# Substitutions in a minibinder against a bacterial DUF2283 domain-containing protein

Target sequence: MKLIVDTTADALYLTLDETAVTESVELAPGMIADYDARGLIVGLELLHLSRRSPGINVHQLLFETQGPHVPAKS

Starting binder sequence: SRRMTQGDADRLFALIEEIERRYSDRAIQTYAGNARGHLENFVSLPPEERRIPAEFAARSAKHLVLALMKNAPPAEAEAFKARLNEHIAVLESQ

Modelled complex:
Amino acid sequence: MKLIVDTTADALYLTLDETAVTESVELAPGMIADYDARGLIVGLELLHLSRRSPGINVHQLLFETQGPHVPAKS
Amino acid sequence: SRRMTQGDADRLFALIEEIERRYSDRAIQTYAGNARGHLENFVSLPPEERRIPAEFAARSAKHLVLALMKNAPPAEAEAFKARLNEHIAVLESQ
């Protein structure tokens, strides 16, 4: 899972899966969901970040998980 | 795997504008605008800072390709897809 934030573009992209995008839908103004051929979501683009949360700190992300840890590789 | 030149960027801006003028479809207009915005961001930066802006521009251009294939006459959509894909390949190599 990958998150890219471009502060100059005021945008982010969340990659959930690297599978090829075959359909994209604007779910709300500036929110684009990307789907693969199976109909599964593989990514999300969010535009106009500062308009959505004027106090947003795009340089800080709190990432928390709940559940068993599974090592990426050993 | 070549750097996008100023001429390449100017041609892509012109292509996006051509598509915007030709179609009133909402999805085409939205993704063309997004692609133009990301390309403006890309050209505003020195070459060494362009990898991420190029990724966003390429993604918006791919969104535009999908919208053209869905909403424009098929022959026109295929022609624009071919031209956009050439630029997308250059963007993805940044």
């Amino acid at each position: 899972m990958k998150l890219i934030v471009d502060t100059t573009a005021d945008a982010l992209y969340l990659t959930l899966d690297e599978t090829a995008v075959t359909e994209s839908v604007e779910l709300a103004p500036g929110m684009i969901a990307d789907y693969d051929a199976r109909g599964l979501i593989v990514g999300l683009e969010l535009l106009h970040l500062s308009r959505r949360s004027p106090g947003i700190n795009v340089h800080q992300l709190l990432f928390e998980t709940q559940g068993p840890h599974v090592p990426a590789k050993s | 795997s070549r750097r996008m030149t100023q001429g390449d960027a100017d041609r892509l801006f012109a292509l996006i504008e051509e598509i915007e003028r030709r179609y009133s479809d909402r999805a085409i207009q939205t993704y063309a605008g997004n692609a133009r915005g990301h390309l403006e961001n890309f050209v505003s930066l020195p070459p060494e800072e362009r990898r991420i802006p190029a990724e966003f521009a390429a993604r918006s251009a791919k969104h535009l390709v999908l919208a053209l294939m869905k909403n424009a006459p098929p022959a026109e959509a295929e022609a624009f897809k071919a031209r956009l894909n050439e630029h997308i390949a250059v963007l993805e190599s940044q």

All structures and effects described here are computed by a prediction model, not measured, and real binding may differ.

## Round 1: N to H at position 41

The predicted binding verdict on N to H at position 41 of the binder is a large decline. In helix 2, N41 hydrogen-bonds to the target's D6 and rests against its loop residues T8 and A9. Histidine keeps the bond and the T8 contact but loses A9. The ring may fit this loop less well, though so small a change hardly explains so large a drop. The starting design remains the current lead.

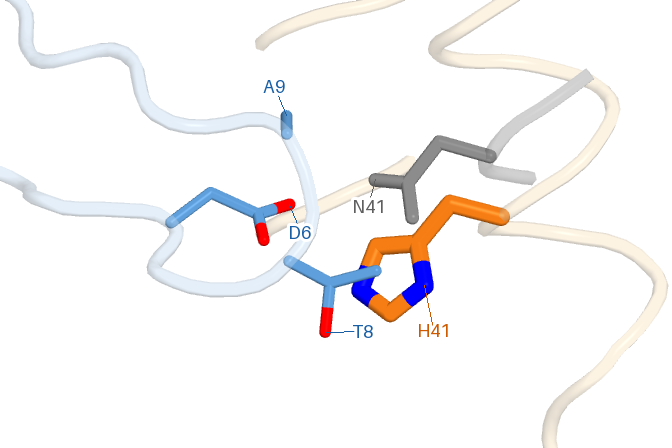
N to H at position 41 beside target residues D6, T8 and A9, with the old side chain gray, the new one orange and the target's residues blue. Here and below, any dashes link polar atoms that lie close in one sampled model; only those that persist from model to model count as bonds in the text.

## Round 2: F to Q at position 56

The mutant with F to Q at position 56 looks like a big step backward in predicted binding. From helix 3, F56 lies across the target's strand residues I4, D6, A11, L12 and Y13. With glutamine, the binder cannot be placed reliably on the target. A flexible polar amide is probably a poor replacement for a flat ring covering this largely nonpolar patch, so F56 stays.

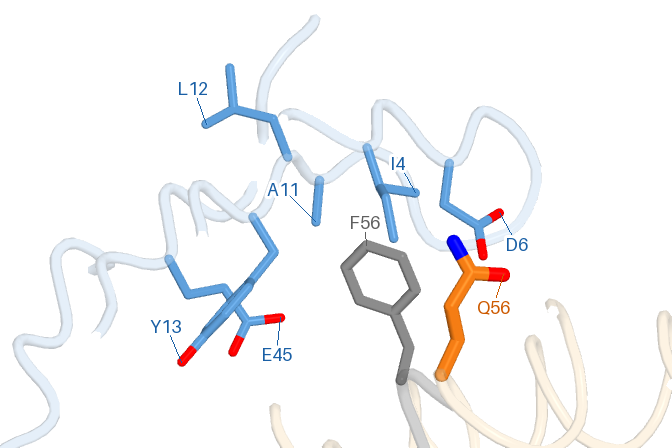
F to Q at position 56, with target residues I4, D6, A11, L12, Y13 and E45.

## Round 3: H to F at position 38

With H to F at position 38, affinity is estimated to be higher than that of the current lead. H38, in helix 2, hydrogen-bonds to the target's E45, whereas phenylalanine settles against the target's A9, A11 and L47. Elsewhere, the binder's R59 gains a salt bridge to E45, and its N41 loses the hydrogen bond to D6.

The likely lesson is that a hydrogen bond can be worth trading away when a nonpolar surface lies within reach and the acid can find another partner. This variant becomes the current lead.

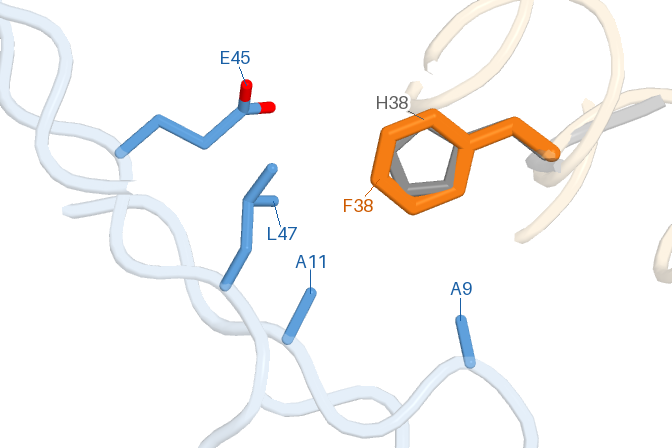
H to F at position 38, with target residues A9, A11, E45 and L47.

## Round 4: I to V at position 52

Swapping I to V at position 52 is expected to leave an equally good binder. Both branched side chains reach from helix 3 to the target's I4 and D6, so the extra carbon of isoleucine seems dispensable. The current lead keeps I52.

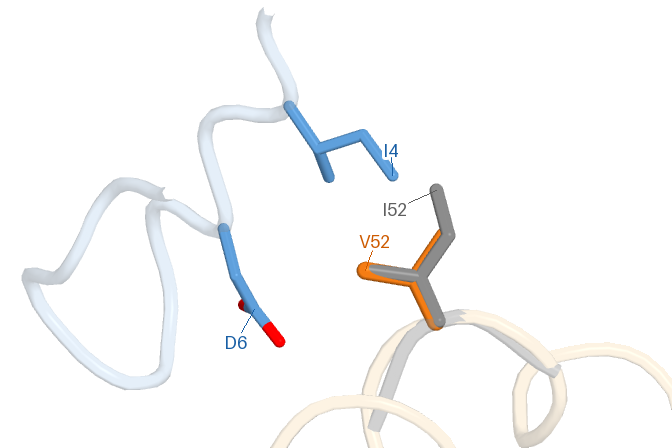
I to V at position 52, with target residues I4 and D6.

## Round 5: P to S at position 73

For P to S at position 73, predicted affinity is similar to the current lead's. Neither residue makes lasting contact with the target from this binder loop, which apparently tolerates a more flexible backbone. The substitution is not adopted.

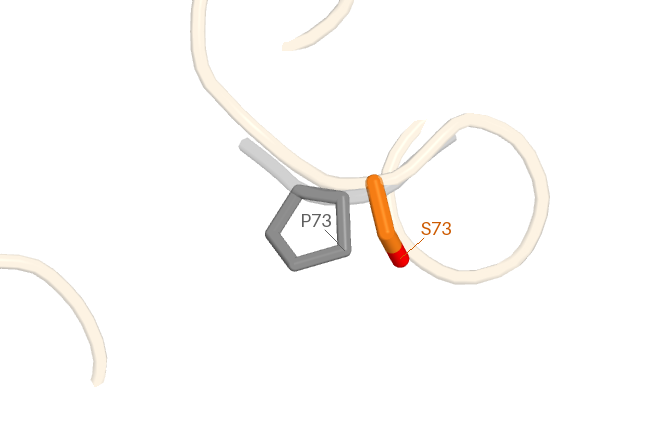
P to S at position 73, where no target residue is near enough to be drawn.

## Round 6: Y to R at position 31

The binder bearing Y to R at position 31 is predicted to engage the target about as tightly as the current lead. Y31, in helix 2, leans on the target's I32, while arginine instead forms a salt bridge with the target's E26. The binder's E55 also pairs with the target's K2, and its H63 loses contact with S24. The new charge pairs may simply offset the lost packing. Y31 is retained.

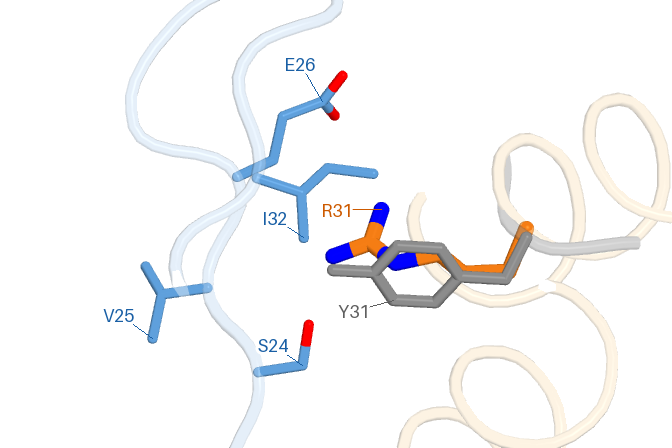
Y to R at position 31, with target residues S24, V25, E26 and I32.

## Round 7: H to R at position 63

On H to R at position 63, the computed verdict is improved binding. H63, in helix 3, touches the target's S24, I32 and D34 and hydrogen-bonds to D34. Arginine still lies against S24 and I32, but forms salt bridges with both D34 and E45. The binder's F38 and F56 also come into contact with E45, while its L66 loses the target's E23.

Arginine is longer than histidine and reliably positive, which plausibly lets it serve both acids. The current lead now carries F38 and R63.

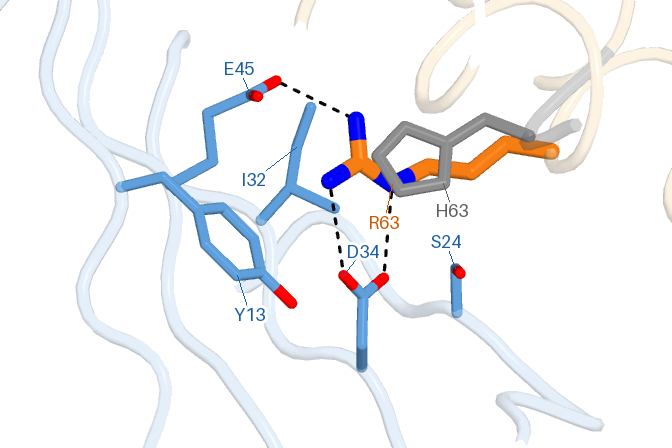
H to R at position 63, with target residues Y13, S24, I32, D34 and E45.

## Round 8: E to V at position 55

In the prediction, E to V at position 55 looks like a wash. E55, in helix 3, only grazes the target's K2 and I4, and valine holds no contact. The binder's Y31 gains a hydrogen bond to the backbone of the target's S24, while its F56 loses E45. Position 55 appears peripheral, and the current lead is unchanged.

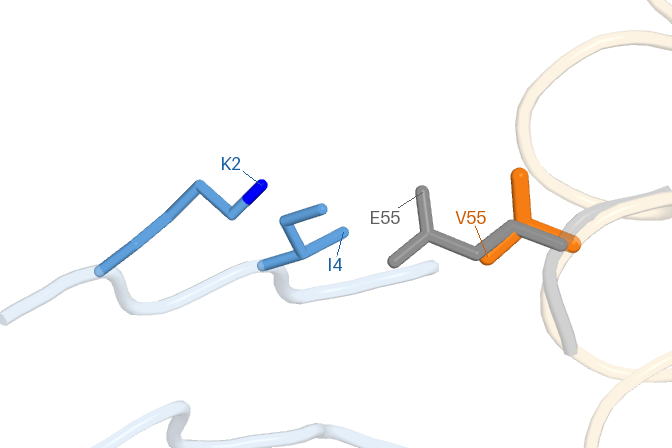
E to V at position 55, with target residues K2 and I4.

## Round 9: P to H at position 53

The affinity of the variant with P to H at position 53 is estimated to be lower than the current lead's. P53, in helix 3, just brushes the target's D6. Histidine hydrogen-bonds to D6 and presses against D6 and T8, while the binder's F38 loses touch with E45. Added contacts need not help: the larger ring may crowd this spot, or proline's rigidity may help shape the helix. P53 stays.

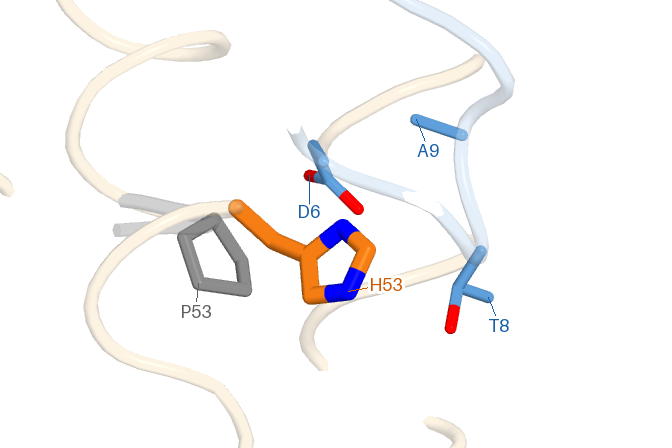
P to H at position 53, with target residues D6, T8 and A9.

## Round 10: A to E at position 79

Substituting A to E at position 79 should, by the prediction, leave binding about the same. Neither side chain engages the target from helix 4, so the added charge has no partner across the interface. The current lead keeps A79.

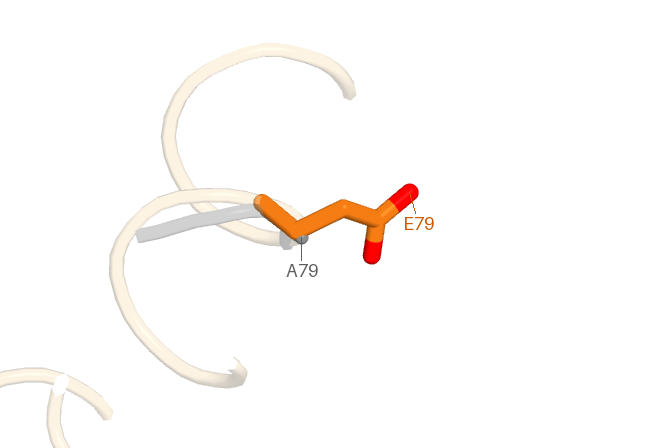
A to E at position 79, with no target residue close enough to show.

## Round 11: N to H at position 41

When N to H at position 41 is made in the current lead, predicted affinity comes out similar. Here N41 rests on the target's T8 and A9 with no bond to D6. Histidine keeps both, and also touches and hydrogen-bonds to D6. Meanwhile the binder's F38 loses E45 and its F56 loses D6.

Compare round 1, where this substitution lost A9 and was predicted to cost a great deal. Its effect seems to depend on the rest of the binder, which now includes F38 and R63. N41 is retained.

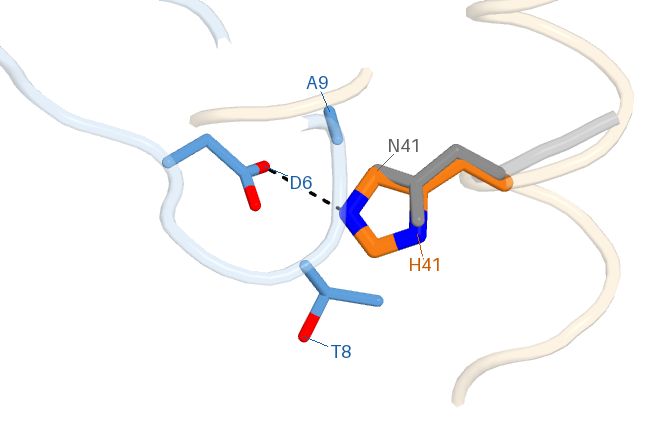
N to H at position 41, with target residues D6, T8 and A9.

## Round 12: R to G at position 26

A binder with R to G at position 26 is modelled to hold the target about as tightly as the current lead does. In the starting design, this helix 2 arginine forms a salt bridge with the target's E26. In the current lead it has no persistent contact, and neither does glycine, so there is probably little left to lose. The substitution is not carried forward.

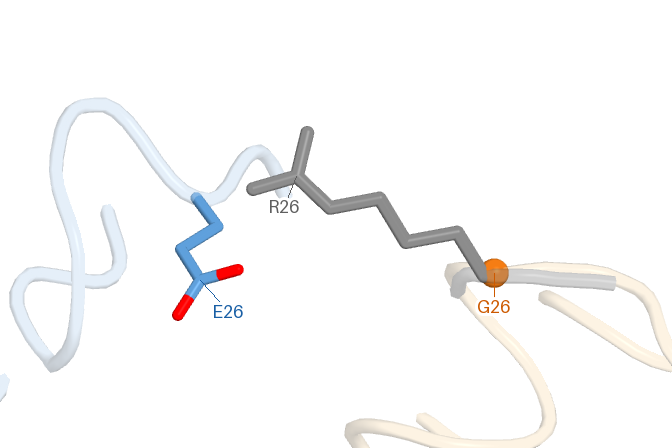
R to G at binder position 26, with target residue E26.

## Round 13: R to N at position 63

The predicted verdict for R to N at position 63 is much weaker binding. Asparagine touches the target's S24 and hydrogen-bonds to S24 and D34, but gives up I32 and the salt bridges to D34 and E45. The binder's R59 and F56 also lose E45, although its Y31 gains packing and hydrogen bonds with S24. Neutral hydrogen bonds apparently cannot replace arginine's charge and reach, and R63 stays.

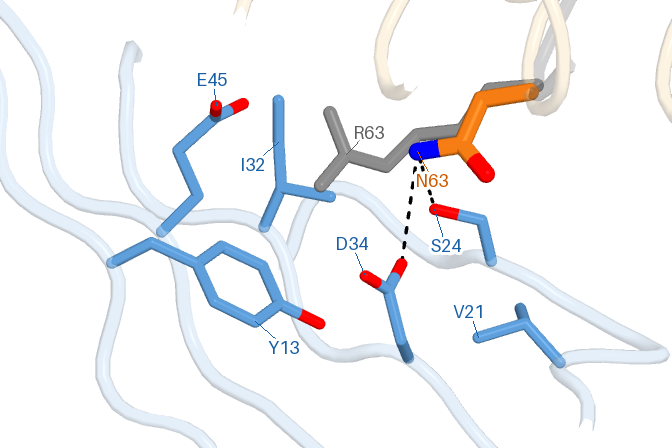
R to N at position 63, with target residues Y13, V21, S24, I32, D34 and E45.

## Round 14: P to Y at position 53

The mutant with P to Y at position 53 looks like a major setback in predicted binding. Proline sits lightly beside the target's D6, whereas tyrosine yields no trustworthy arrangement of the complex, so its contacts cannot be read. Together with round 9, this suggests little room for a bulky ring, though the loss of proline itself could also matter. The current lead stands.

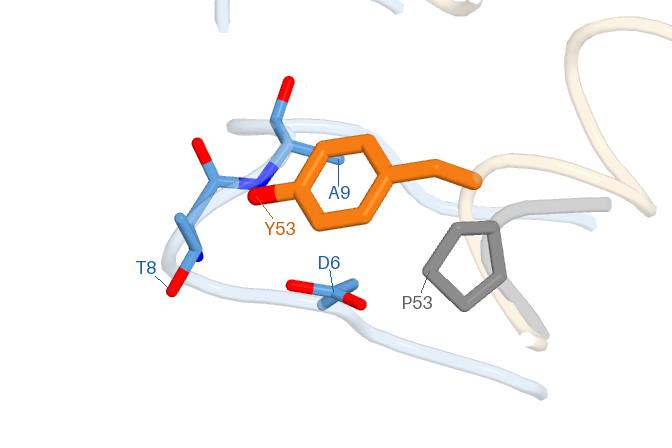
P to Y at position 53, with target residues D6, T8 and A9.

## Round 15: R to A at position 63

With R to A at position 63, estimated affinity falls far below that of the current lead. Alanine scarcely reaches the target's S24, and the contacts with I32, D34 and E45 vanish. Again the binder's R59 and F56 lose E45. Its Y31 bonds to the backbone of S24 and its L66 regains E23, evidently without compensating. As in round 13, R63 seems to support its neighbors' contacts as well as its own, and it is kept.

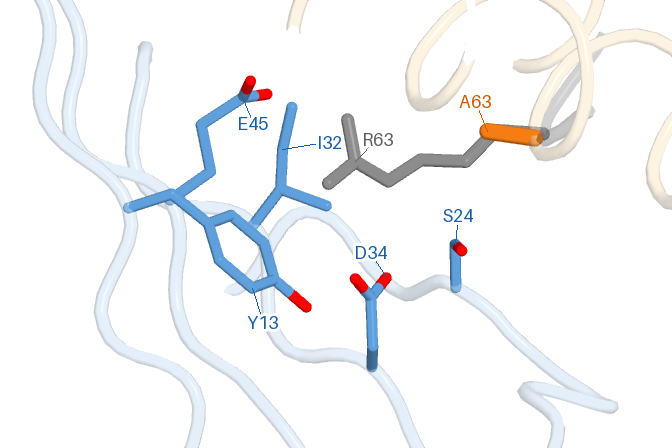
R to A at position 63, with target residues Y13, S24, I32, D34 and E45.

## Round 16: K to R at position 70

Exchanging K to R at position 70 is predicted to give an equally good binder. From helix 3, lysine skims the target's E23, and arginine lies more fully against it without forming a salt bridge. The charge is conserved and the extra contact seems to add little, so K70 remains.

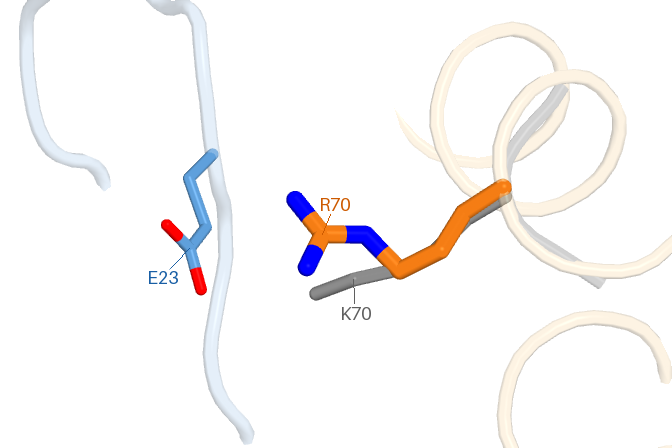
K to R at position 70, with target residue E23.

## Round 17: S to A at position 60

For S to A at position 60, computed affinity is close to the current lead's. S60, in helix 3, has only a faint contact with the target's E45, which alanine lacks. The hydroxyl appears unimportant, and the current lead is unchanged.

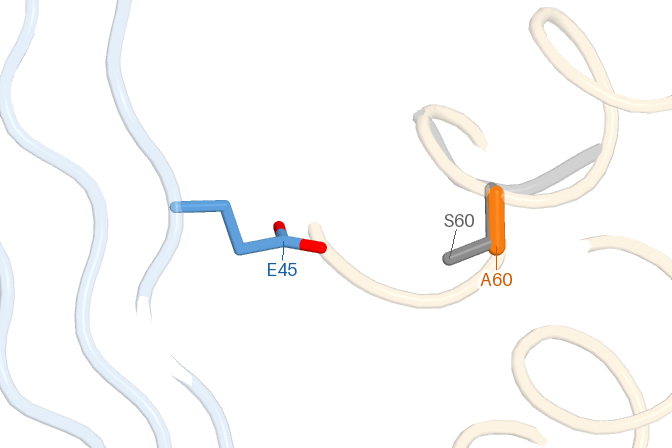
S to A at position 60, with target residue E45.

## Round 18: L to D at position 66

The binder bearing L to D at position 66 is predicted to grip the target less tightly than the current lead. L66, in helix 3, nestles against the target's V21 and T22, and aspartate holds neither. The likely cost is lost nonpolar packing, perhaps worsened by a negative charge near the target's E23. L66 stays.

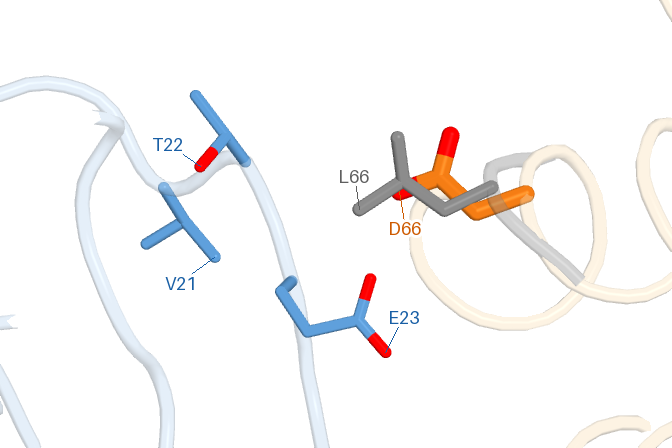
L to D at position 66, with target residues V21, T22 and E23.

## The final design and what the target wants

The best design overall combines H to F at position 38 with H to R at position 63. It is predicted to bind far better than the starting design, with a confidently modelled interface.

Final binder sequence: SRRMTQGDADRLFALIEEIERRYSDRAIQTYAGNARGFLENFVSLPPEERRIPAEFAARSAKRLVLALMKNAPPAEAEAFKARLNEHIAVLESQ

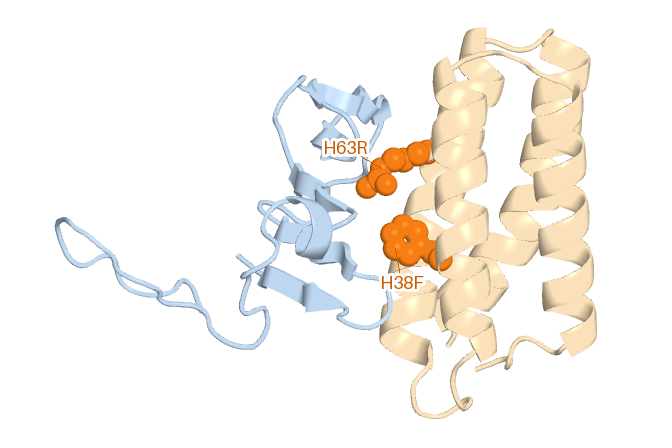
The whole final complex, with the target pale blue, the binder pale orange and the side chains that differ from the start as orange spheres.

The predictions favor nonpolar side chains from helices 2 and 3 against the target's strands and adjoining loops. Phenylalanine suits binder position 56, over the target's I4, A11, L12 and Y13, and position 38, over A9, A11 and L47. Leucine at 66 covers V21 and T22, and either isoleucine or valine serves at 52.

They also favor long, positive side chains at the target's acids: the binder's R63 spans D34 and E45, and its R59 pairs with E45 while resting on Y13. Position 31 accepts tyrosine or arginine. Asparagine is the safer choice at 41, where histidine's effect depends on context. The substitutions tried at 26, 55, 60, 70, 73 and 79 make little predicted difference.

What the predictions advise against is a polar or charged replacement such as glutamine at 56 or aspartate at 66, a short neutral side chain at 63, and a bulky ring in place of proline at 53.